# Mutating a nanobody against an archaeal VapC ribonuclease

An arginine on a helix, followed directly by a leucine and a glycine, is the most distinctive residue of the site examined here, setting a positive charge beside a nonpolar patch. It belongs to the target, the ribonuclease VapC from Archaea.

Target sequence: MSSSVRFLDSNVLVYAVVKPKKNVDERLAKIKERAREILRRIDRGEERVVTTVVHVSEIANVIESLANLTKAIEVVESVLNSESVTVLDVTKEDYIEATLVARERGVSVNDALAYVVMMRLGIREIYTFDERHFTSLGVKIV

Starting nanobody: QVQLQESGGGLVQAGGSLRLSCAASGNNSSTKYMGWYRQAPGKEREFVAAIFSNGITTYADSVKGRFTISRDNAKNTVYLQMNSLKPEDTAVYYCASGNARYWGQGTQVTVSS

The two are predicted to dock like this:
Amino acid sequence: MSSSVRFLDSNVLVYAVVKPKKNVDERLAKIKERAREILRRIDRGEERVVTTVVHVSEIANVIESLANLTKAIEVVESVLNSESVTVLDVTKEDYIEATLVARERGVSVNDALAYVVMMRLGIREIYTFDERHFTSLGVKIV
Amino acid sequence: QVQLQESGGGLVQAGGSLRLSCAASGNNSSTKYMGWYRQAPGKEREFVAAIFSNGITTYADSVKGRFTISRDNAKNTVYLQMNSLKPEDTAVYYCASGNARYWGQGTQVTVSS
């Protein structure tokens, strides 16, 4: 098993499961294929990852909006029941810290929350397609 | 909502070994992550090692290969086996859970040369 633990950002699941409304260009097709590869390794137990309940909530909201309620529920249930995904609790105090980081670094609050959790837990690598924000935060995008 | 009690600290010669224990009681959801941190005099608290409920571990570079974290889920207890101790490992060692929200009172480790 890899000695590195990785954070799983919400957009990996969103890209993997949401069907585009029109023709997919080559760049989007590659992103979706990469997202599915990551999820296949997780589903097979070849990769174990960490995320937060806030990121699961983001998944639920985005998939409900872009697809439908039934799909959102199914995806959320799959994440919560996976033995390969550790979903961490988040408190108001955690989110307050995230807002301070978000303001200071110019990133979204949920990206800042991922960063705060990663630094606290010694996690240095993240699965995400939000390369600009996480590169500026100084974590390794894998 | 979780109580953490460290034990096993003490004075040891350089090159020696110690095993720290951290017993957790209270809210089980707060023990999905448990870890060890340390603080030397005049320095900030730093990450040492962590273990998740699924058995995945992470280590600070300064302790890799010398320290091993493990857990006994039945006892809700986490262990830190510290081998090949160096004077720079001297610190108060703290057990933490709940994404480093809950902390024990700490146990002193002193490594003499």
């Amino acid at each position: 098993m890899s000695s590195s633990v990785r954070f799983l950002d919400s957009n990996v699941l969103v890209y993997a499961v949401v069907k585009p409304k029109k023709n997919v260009d080559e760049r989007l097709a590659k992103i979706k294929e990469r997202a599915r590869e990551i999820l296949r390794r997780i589903d097979r137990g070849e990769e174990r990852v960490v995320t937060t309940v806030v990121h699961v909530s983001e998944i639920a909201n985005v998939i409900e909006s872009l697809a439908n309620l039934t799909k959102a529920i199914e995806v959320v249930e799959s994440v919560l029941n996976s033995e390969s995904v550790t979903v961490l609790d988040v408190t108001k105090e955690d989110y307050i810290e995230a807002t301070l980081v978000a303001r200071e670094r110019g990133v979204s609050v949920n990206d800042a929350l991922a960063y705060v959790v990663m630094m606290r837990l010694g996690i240095r690598e993240i699965y995400t397609f939000d390369e600009r924000h996480f590169t500026s935060l100084g974590v390794k995008i894998v | 909502q979780v109580q953490l009690q460290e034990s096993g600290g003490g004075l040891v010669q350089a090159g020696g070994s110690l095993r720290l224990s951290c017993a957790a009681s209270g809210n089980n959801s707060s023990t999905k992550y448990m870890g060890w941190y340390r603080q030397a005099p005049g320095k900030e608290r730093e990450f040492v090692a962590a273990i998740f409920s699924n058995g995945i571990t992470t280590y600070a570079d300064s302790v890799k290969g010398r320290f091993t974290i493990s857990r006994d889920n039945a006892k809700n207890t986490v262990y830190l086996q510290m081998n090949s101790l160096k004077p720079e490992d001297t610190a108060v060692y703290y057990c933490a859970s709940g994404n480093a929200r809950y902390w024990g009172q700490g146990t002193q480790v002193t490594v003499s040369s």

All structures were computer models of the two proteins together, and every outcome was predicted from them rather than measured. Each variant was made from the current lead, initially the starting nanobody, and compared with it. Residues are numbered sequentially along each chain, without an antibody numbering scheme, and all mutations were in the binder.

## 1. Y33R and T57V

Y33R in CDR1, combined with T57V in CDR2, underperformed in silico. An aromatic ring gave way to a flexible cation, and a hydroxyl to a methyl group. Neither the starting nanobody nor this variant could be placed reliably on the target, so no contact explained the decline.

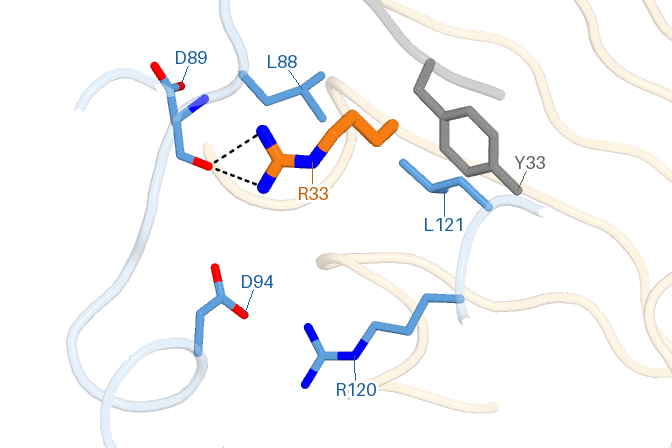
Y33R with target L88, D89, D94, R120 and L121, showing the old side chain in gray, the new one in orange and target residues in blue. Here and below, any dashes link polar atoms that lie close in one sampled model; some don't hold up in repeat predictions, and the text doesn't count them.

## 2. N54V

The calculation disfavored N54V. This CDR2 mutation replaced an amide able to donate and accept hydrogen bonds with a branched hydrocarbon. The polar group may have been useful, but the docking remained too uncertain to identify a partner.

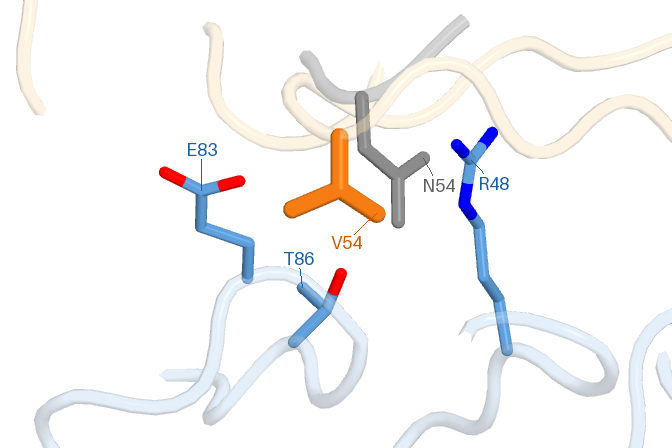
N54V with target R48, E83 and T86.

## 3. S29N

S29N in CDR1 performed about level with the current lead and was not retained. One small polar side chain replaced another, and the binding orientation was undefined with either.

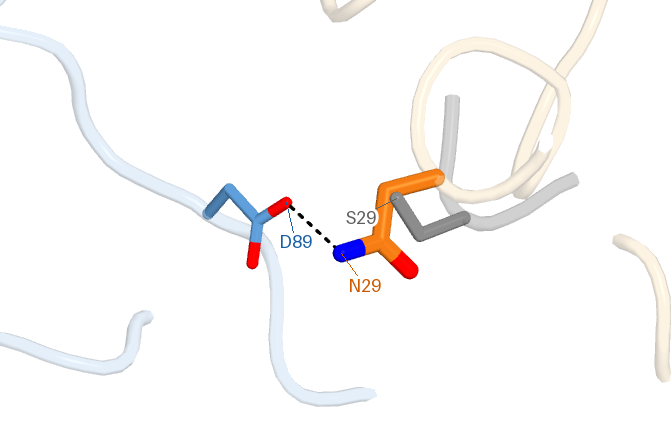
S29N with target D89.

## 4. F52G and R101D

A variant pairing F52G in CDR2 with R101D in CDR3 was disfavored by the calculation. It lost an aromatic side chain in one loop and reversed a charge in the other. Without a dependable complex, neither change could be tied to the result.

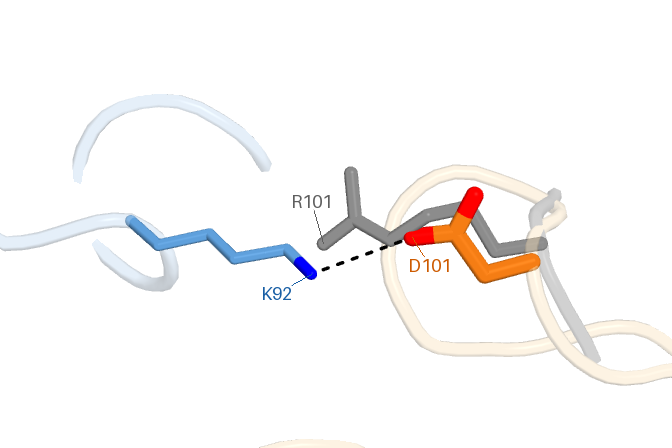
R101D with target K92, the old binder superimposed on the new pose.

## 5. K32V and R101N

Together, K32V in CDR1 and R101N in CDR3 left the prediction essentially unchanged. Exchanging two positive side chains for neutral ones did not settle the binder on the target, and the starting sequence remained the current lead.

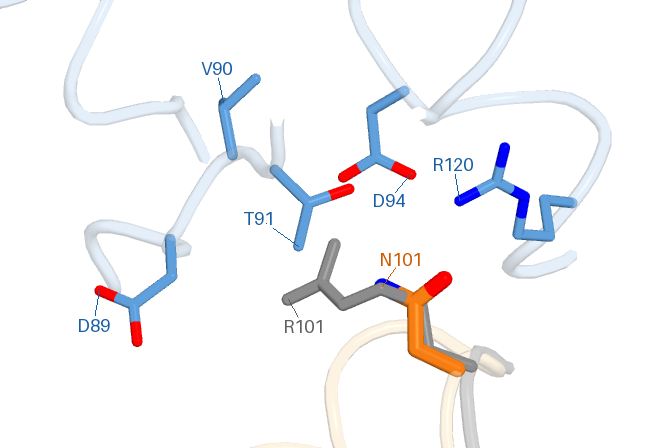
R101N with target D89, V90, T91, D94 and R120.

## 6. N54Y

N54Y underperformed in silico. Like valine, the larger aromatic tyrosine was a poorer occupant of this CDR2 position than asparagine. That suggested a preference for a compact polar residue, although the model again offered no trustworthy contacts.

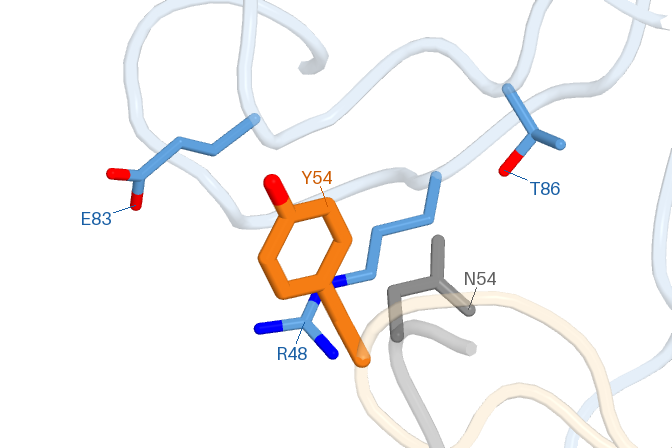
N54Y with target R48, E83 and T86.

## 7. T58R and N99L

The calculation disfavored T58R in CDR2 together with N99L in CDR3. The first added a long, charged side chain and the second turned a polar position hydrophobic. The binder's placement stayed unresolved, as did the cause.

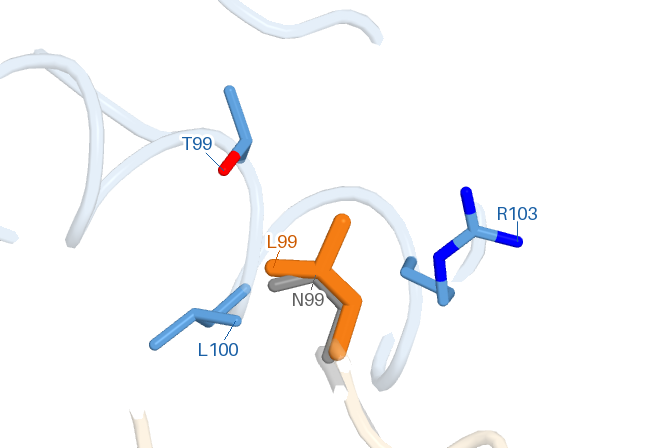
N99L with target T99, L100 and R103, the old binder overlaid on the new pose.

## 8. Y33F and Y59V

With Y33F in CDR1 and Y59V in CDR2, the variant outperformed the starting nanobody in silico and became the current lead. A well-defined complex emerged, in which binder F33 rested against target L121 while binder V59 made no persistent contact with the target.

A ring without a hydroxyl plausibly suited the nonpolar leucine, and the smaller residue at binder position 59 may have helped indirectly. Because the mutations arrived together, neither could be credited alone.

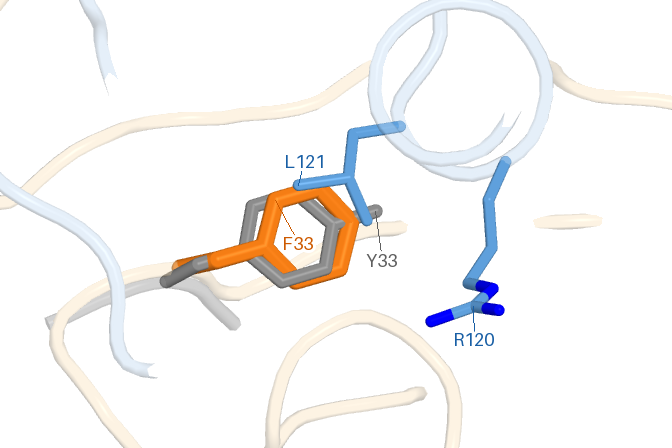
Y33F with target R120 and L121.

## 9. S29M and I56N

Adding S29M in CDR1 and I56N in CDR2 produced a variant that underperformed in silico. Binder S29 had made no stable contact, whereas binder I56 had lain against target S4 and V5. The variant lost its defined orientation, perhaps because a polar amide was a poor partner for the valine, though an effect of the methionine was not excluded.

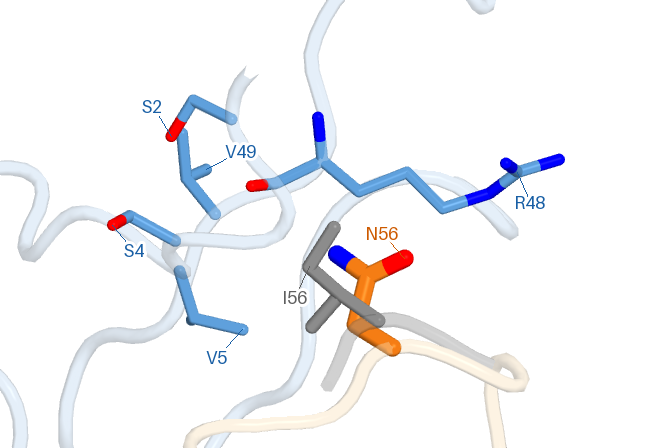
I56N with target S2, S4, V5, R48 and V49.

## 10. T58Y

T58Y was strongly disfavored by the calculation. In the current lead, this CDR2 threonine fitted against target V5 and G122 and hydrogen-bonded to the glycine's backbone. With tyrosine, no reliable complex formed in the model. The much larger ring may not have been accommodated with the rest of the loop as it then stood.

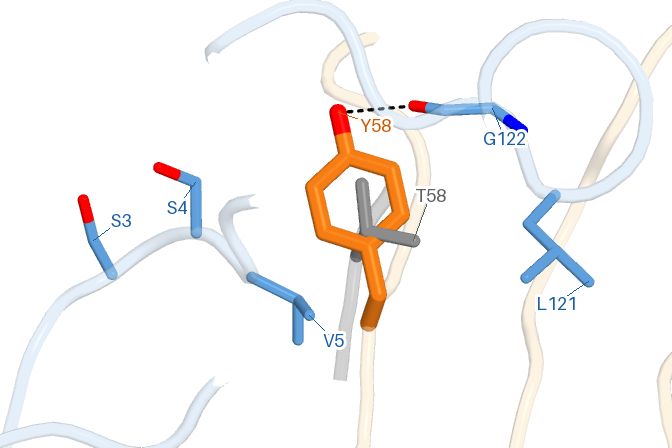
T58Y with target S3, S4, V5, L121 and G122.

## 11. S29N and F33Y

The CDR1 mutations S29N and F33Y underperformed in silico. Binder position 29 still had no lasting target partner, and the restored tyrosine met target L121 as phenylalanine had.

The differences lay elsewhere. Binder I56 gained contact with target R48, and binder T58 a hydrogen bond to the target L121 backbone. However, binder K32, S53 and N54 lost hydrogen bonds to the target's V87 backbone, T86 and V49 backbone, respectively. Since S29N alone had been neutral in the starting sequence, the added hydroxyl was the likelier cause, possibly by shifting the binder.

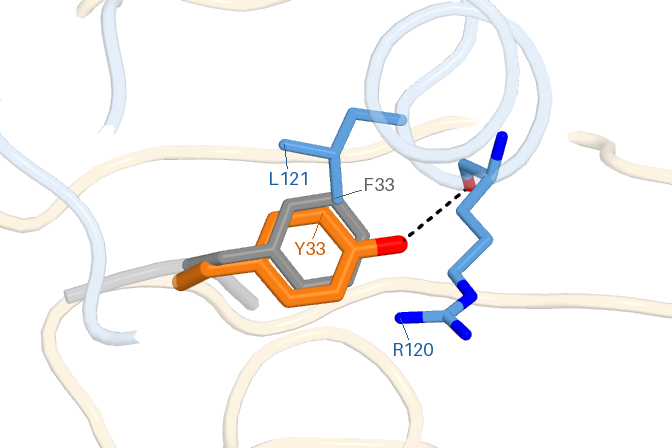
F33Y with target R120 and L121.

## 12. S29T and R101P

S29T in CDR1 with R101P in CDR3 underperformed by a wide margin in silico. Unlike binder S29, binder R101 had been engaged, leaning on target T91 and forming a salt bridge with target D94, despite the like charge of target R120 nearby. The variant could not be docked with confidence. Proline cannot make that salt bridge and also constrains the backbone, so it was the more probable source of the loss.

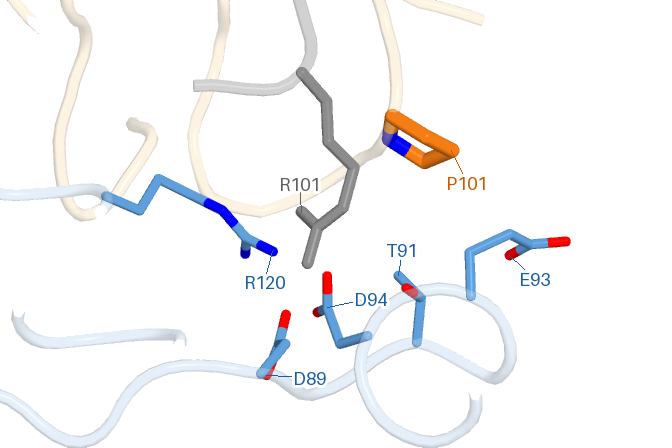
R101P with target D89, T91, E93, D94 and R120.

## 13. T57H

The calculation disfavored T57H in CDR2. Threonine had only grazed target S2, S3 and V5, whereas histidine settled against target S3, and binder I56 reached target R48. Meanwhile, binder F52 lost contact with target I123, and binder K32 and S53 lost their hydrogen bonds to the target's V87 backbone and T86. In this background, the losses apparently outweighed the closer local fit.

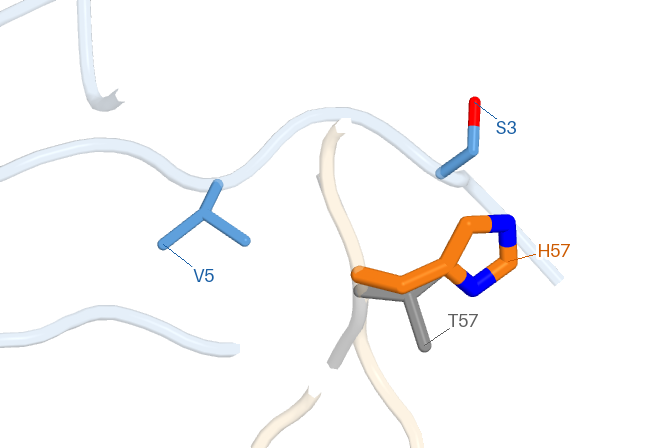
T57H with target S3 and V5.

## 14. S29N, N54H and T58M

The combination of S29N in CDR1 with N54H and T58M in CDR2 was heavily disfavored by the calculation. Binder N54 had rested on target R48 and hydrogen-bonded to the backbones of target V49 and S84, while both its side chain and backbone bonded to target T86. Binder T58 had engaged target V5 and G122, and binder S29 had lacked a regular partner.

No dependable arrangement survived. Histidine may have fitted the asparagine's polar network poorly, and methionine lacks threonine's hydroxyl, but these effects could not be separated.

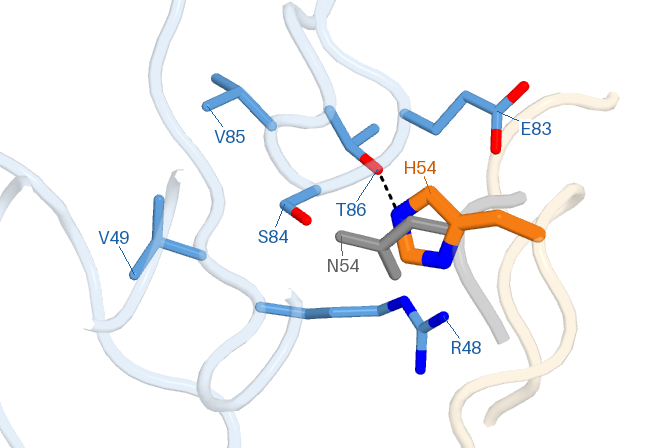
N54H with target R48, V49, E83, S84, V85 and T86.

## 15. S30L, I56L and T58Y

A variant carrying S30L in CDR1 with I56L and T58Y in CDR2 far outperformed the current lead in silico and replaced it. Binder L30, like the serine before it, made no sustained contact. Binder L56 kept the contact with target V5 and exchanged target S4 for R48. Binder Y58 covered target V5 and G122, extended to I123, and hydrogen-bonded to the target backbone at L121 instead of G122.

Nearby, binder F52 left target V5, L121 and I123 and gained T86. Binder N54 added a hydrogen bond to the target E83 backbone, and binder N99 one to target D89.

T58Y alone had been strongly disfavored, so its effect depended on the accompanying mutations. One inference was that leucine at binder position 56, branching farther from the backbone than isoleucine, let CDR2 repack around the ring. A role for S30L remained possible.

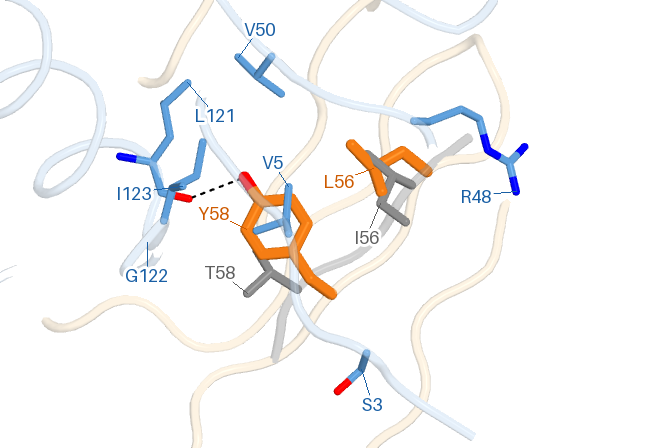
T58Y and I56L with target S3, V5, R48, V50, L121, G122 and I123.

## 16. T57H

T57H, introduced into the new current lead, was favored by the calculation and carried forward. Where threonine had just brushed target S3, histidine formed a hydrogen bond to it through the binder backbone.

Binder K32 lost its bond to the target V87 backbone, as in variant 13, so that loss did not explain the opposite outcomes. This time no other contact was lost, suggesting that the repacked CDR2 accepted histidine at less cost.

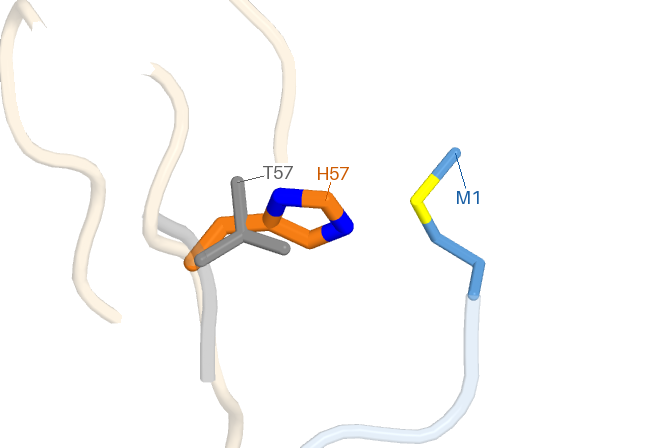
T57H with target M1.

## 17. F52N, L56I and R101K

F52N and L56I in CDR2, together with R101K in CDR3, underperformed severely in silico. Binder F52 had lain against target V50 and T86, binder L56 against target V5 and R48, and binder R101 had paired with target D94. The variant had no well-defined placement. Asparagine removed an aromatic surface, isoleucine restored the pairing with binder Y58 seen in variant 10, and lysine kept the charge but lost arginine's broad hydrogen-bonding group. Any of these could have contributed.

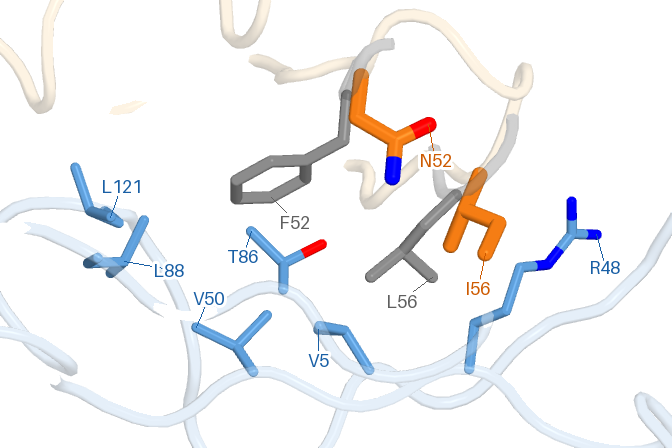
L56I and F52N with target V5, R48, V50, T86, L88 and L121, the variant superimposed on the earlier design's pose.

## The final design and the target's preferences

Variant 16 was the best design overall. It carried S30L, Y33F, I56L, T57H, T58Y and Y59V, far outperformed the starting nanobody in silico, and had a confidently predicted interface.

Final sequence: QVQLQESGGGLVQAGGSLRLSCAASGNNSLTKFMGWYRQAPGKEREFVAAIFSNGLHYVADSVKGRFTISRDNAKNTVYLQMNSLKPEDTAVYYCASGNARYWGQGTQVTVSS

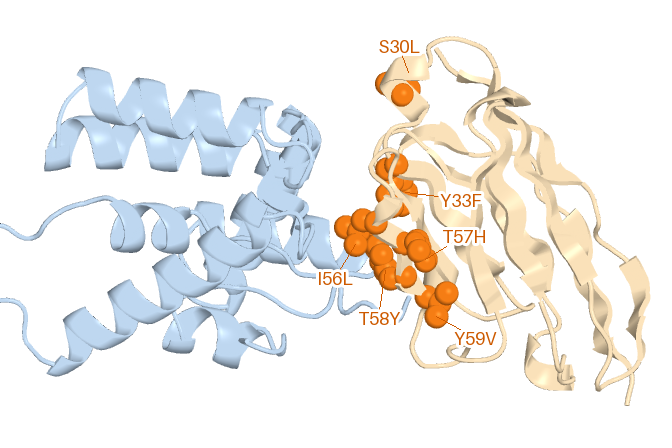
The final complex, with the target in pale blue, the binder in pale orange and side chains that differ from the start as orange spheres.

The predictions favored hydrophobic and aromatic coverage of the target's V5, V50, L121, G122 and I123. In the binder, F33 and framework F47 met target L121, F52 lay on target V50 and T86, and L56 and Y58 shared target V5. Tyrosine at binder position 58 was favored only alongside L30 and L56, and histidine at 57 only once all three were present.

Around this patch, the favored models used polar groups, often directed at the target backbone. A compact asparagine at binder position 54 bonded to target R48, E83 and T86, and an arginine at binder position 101 paired with target D94. Target R120 was met by uncharged binder residues, with A100 against it and framework Y37 bonded to its backbone.

The calculations argued against valine or bulky rings at binder position 54. Less directly, since other mutations were present, they also argued against glycine or asparagine at 52, asparagine at 56, arginine or tyrosine at 33, and replacing R101 once its salt bridge had formed. Above all, they favored treating CDR2 as a unit, because a mutation disfavored in one background could be part of a better predicted design in another.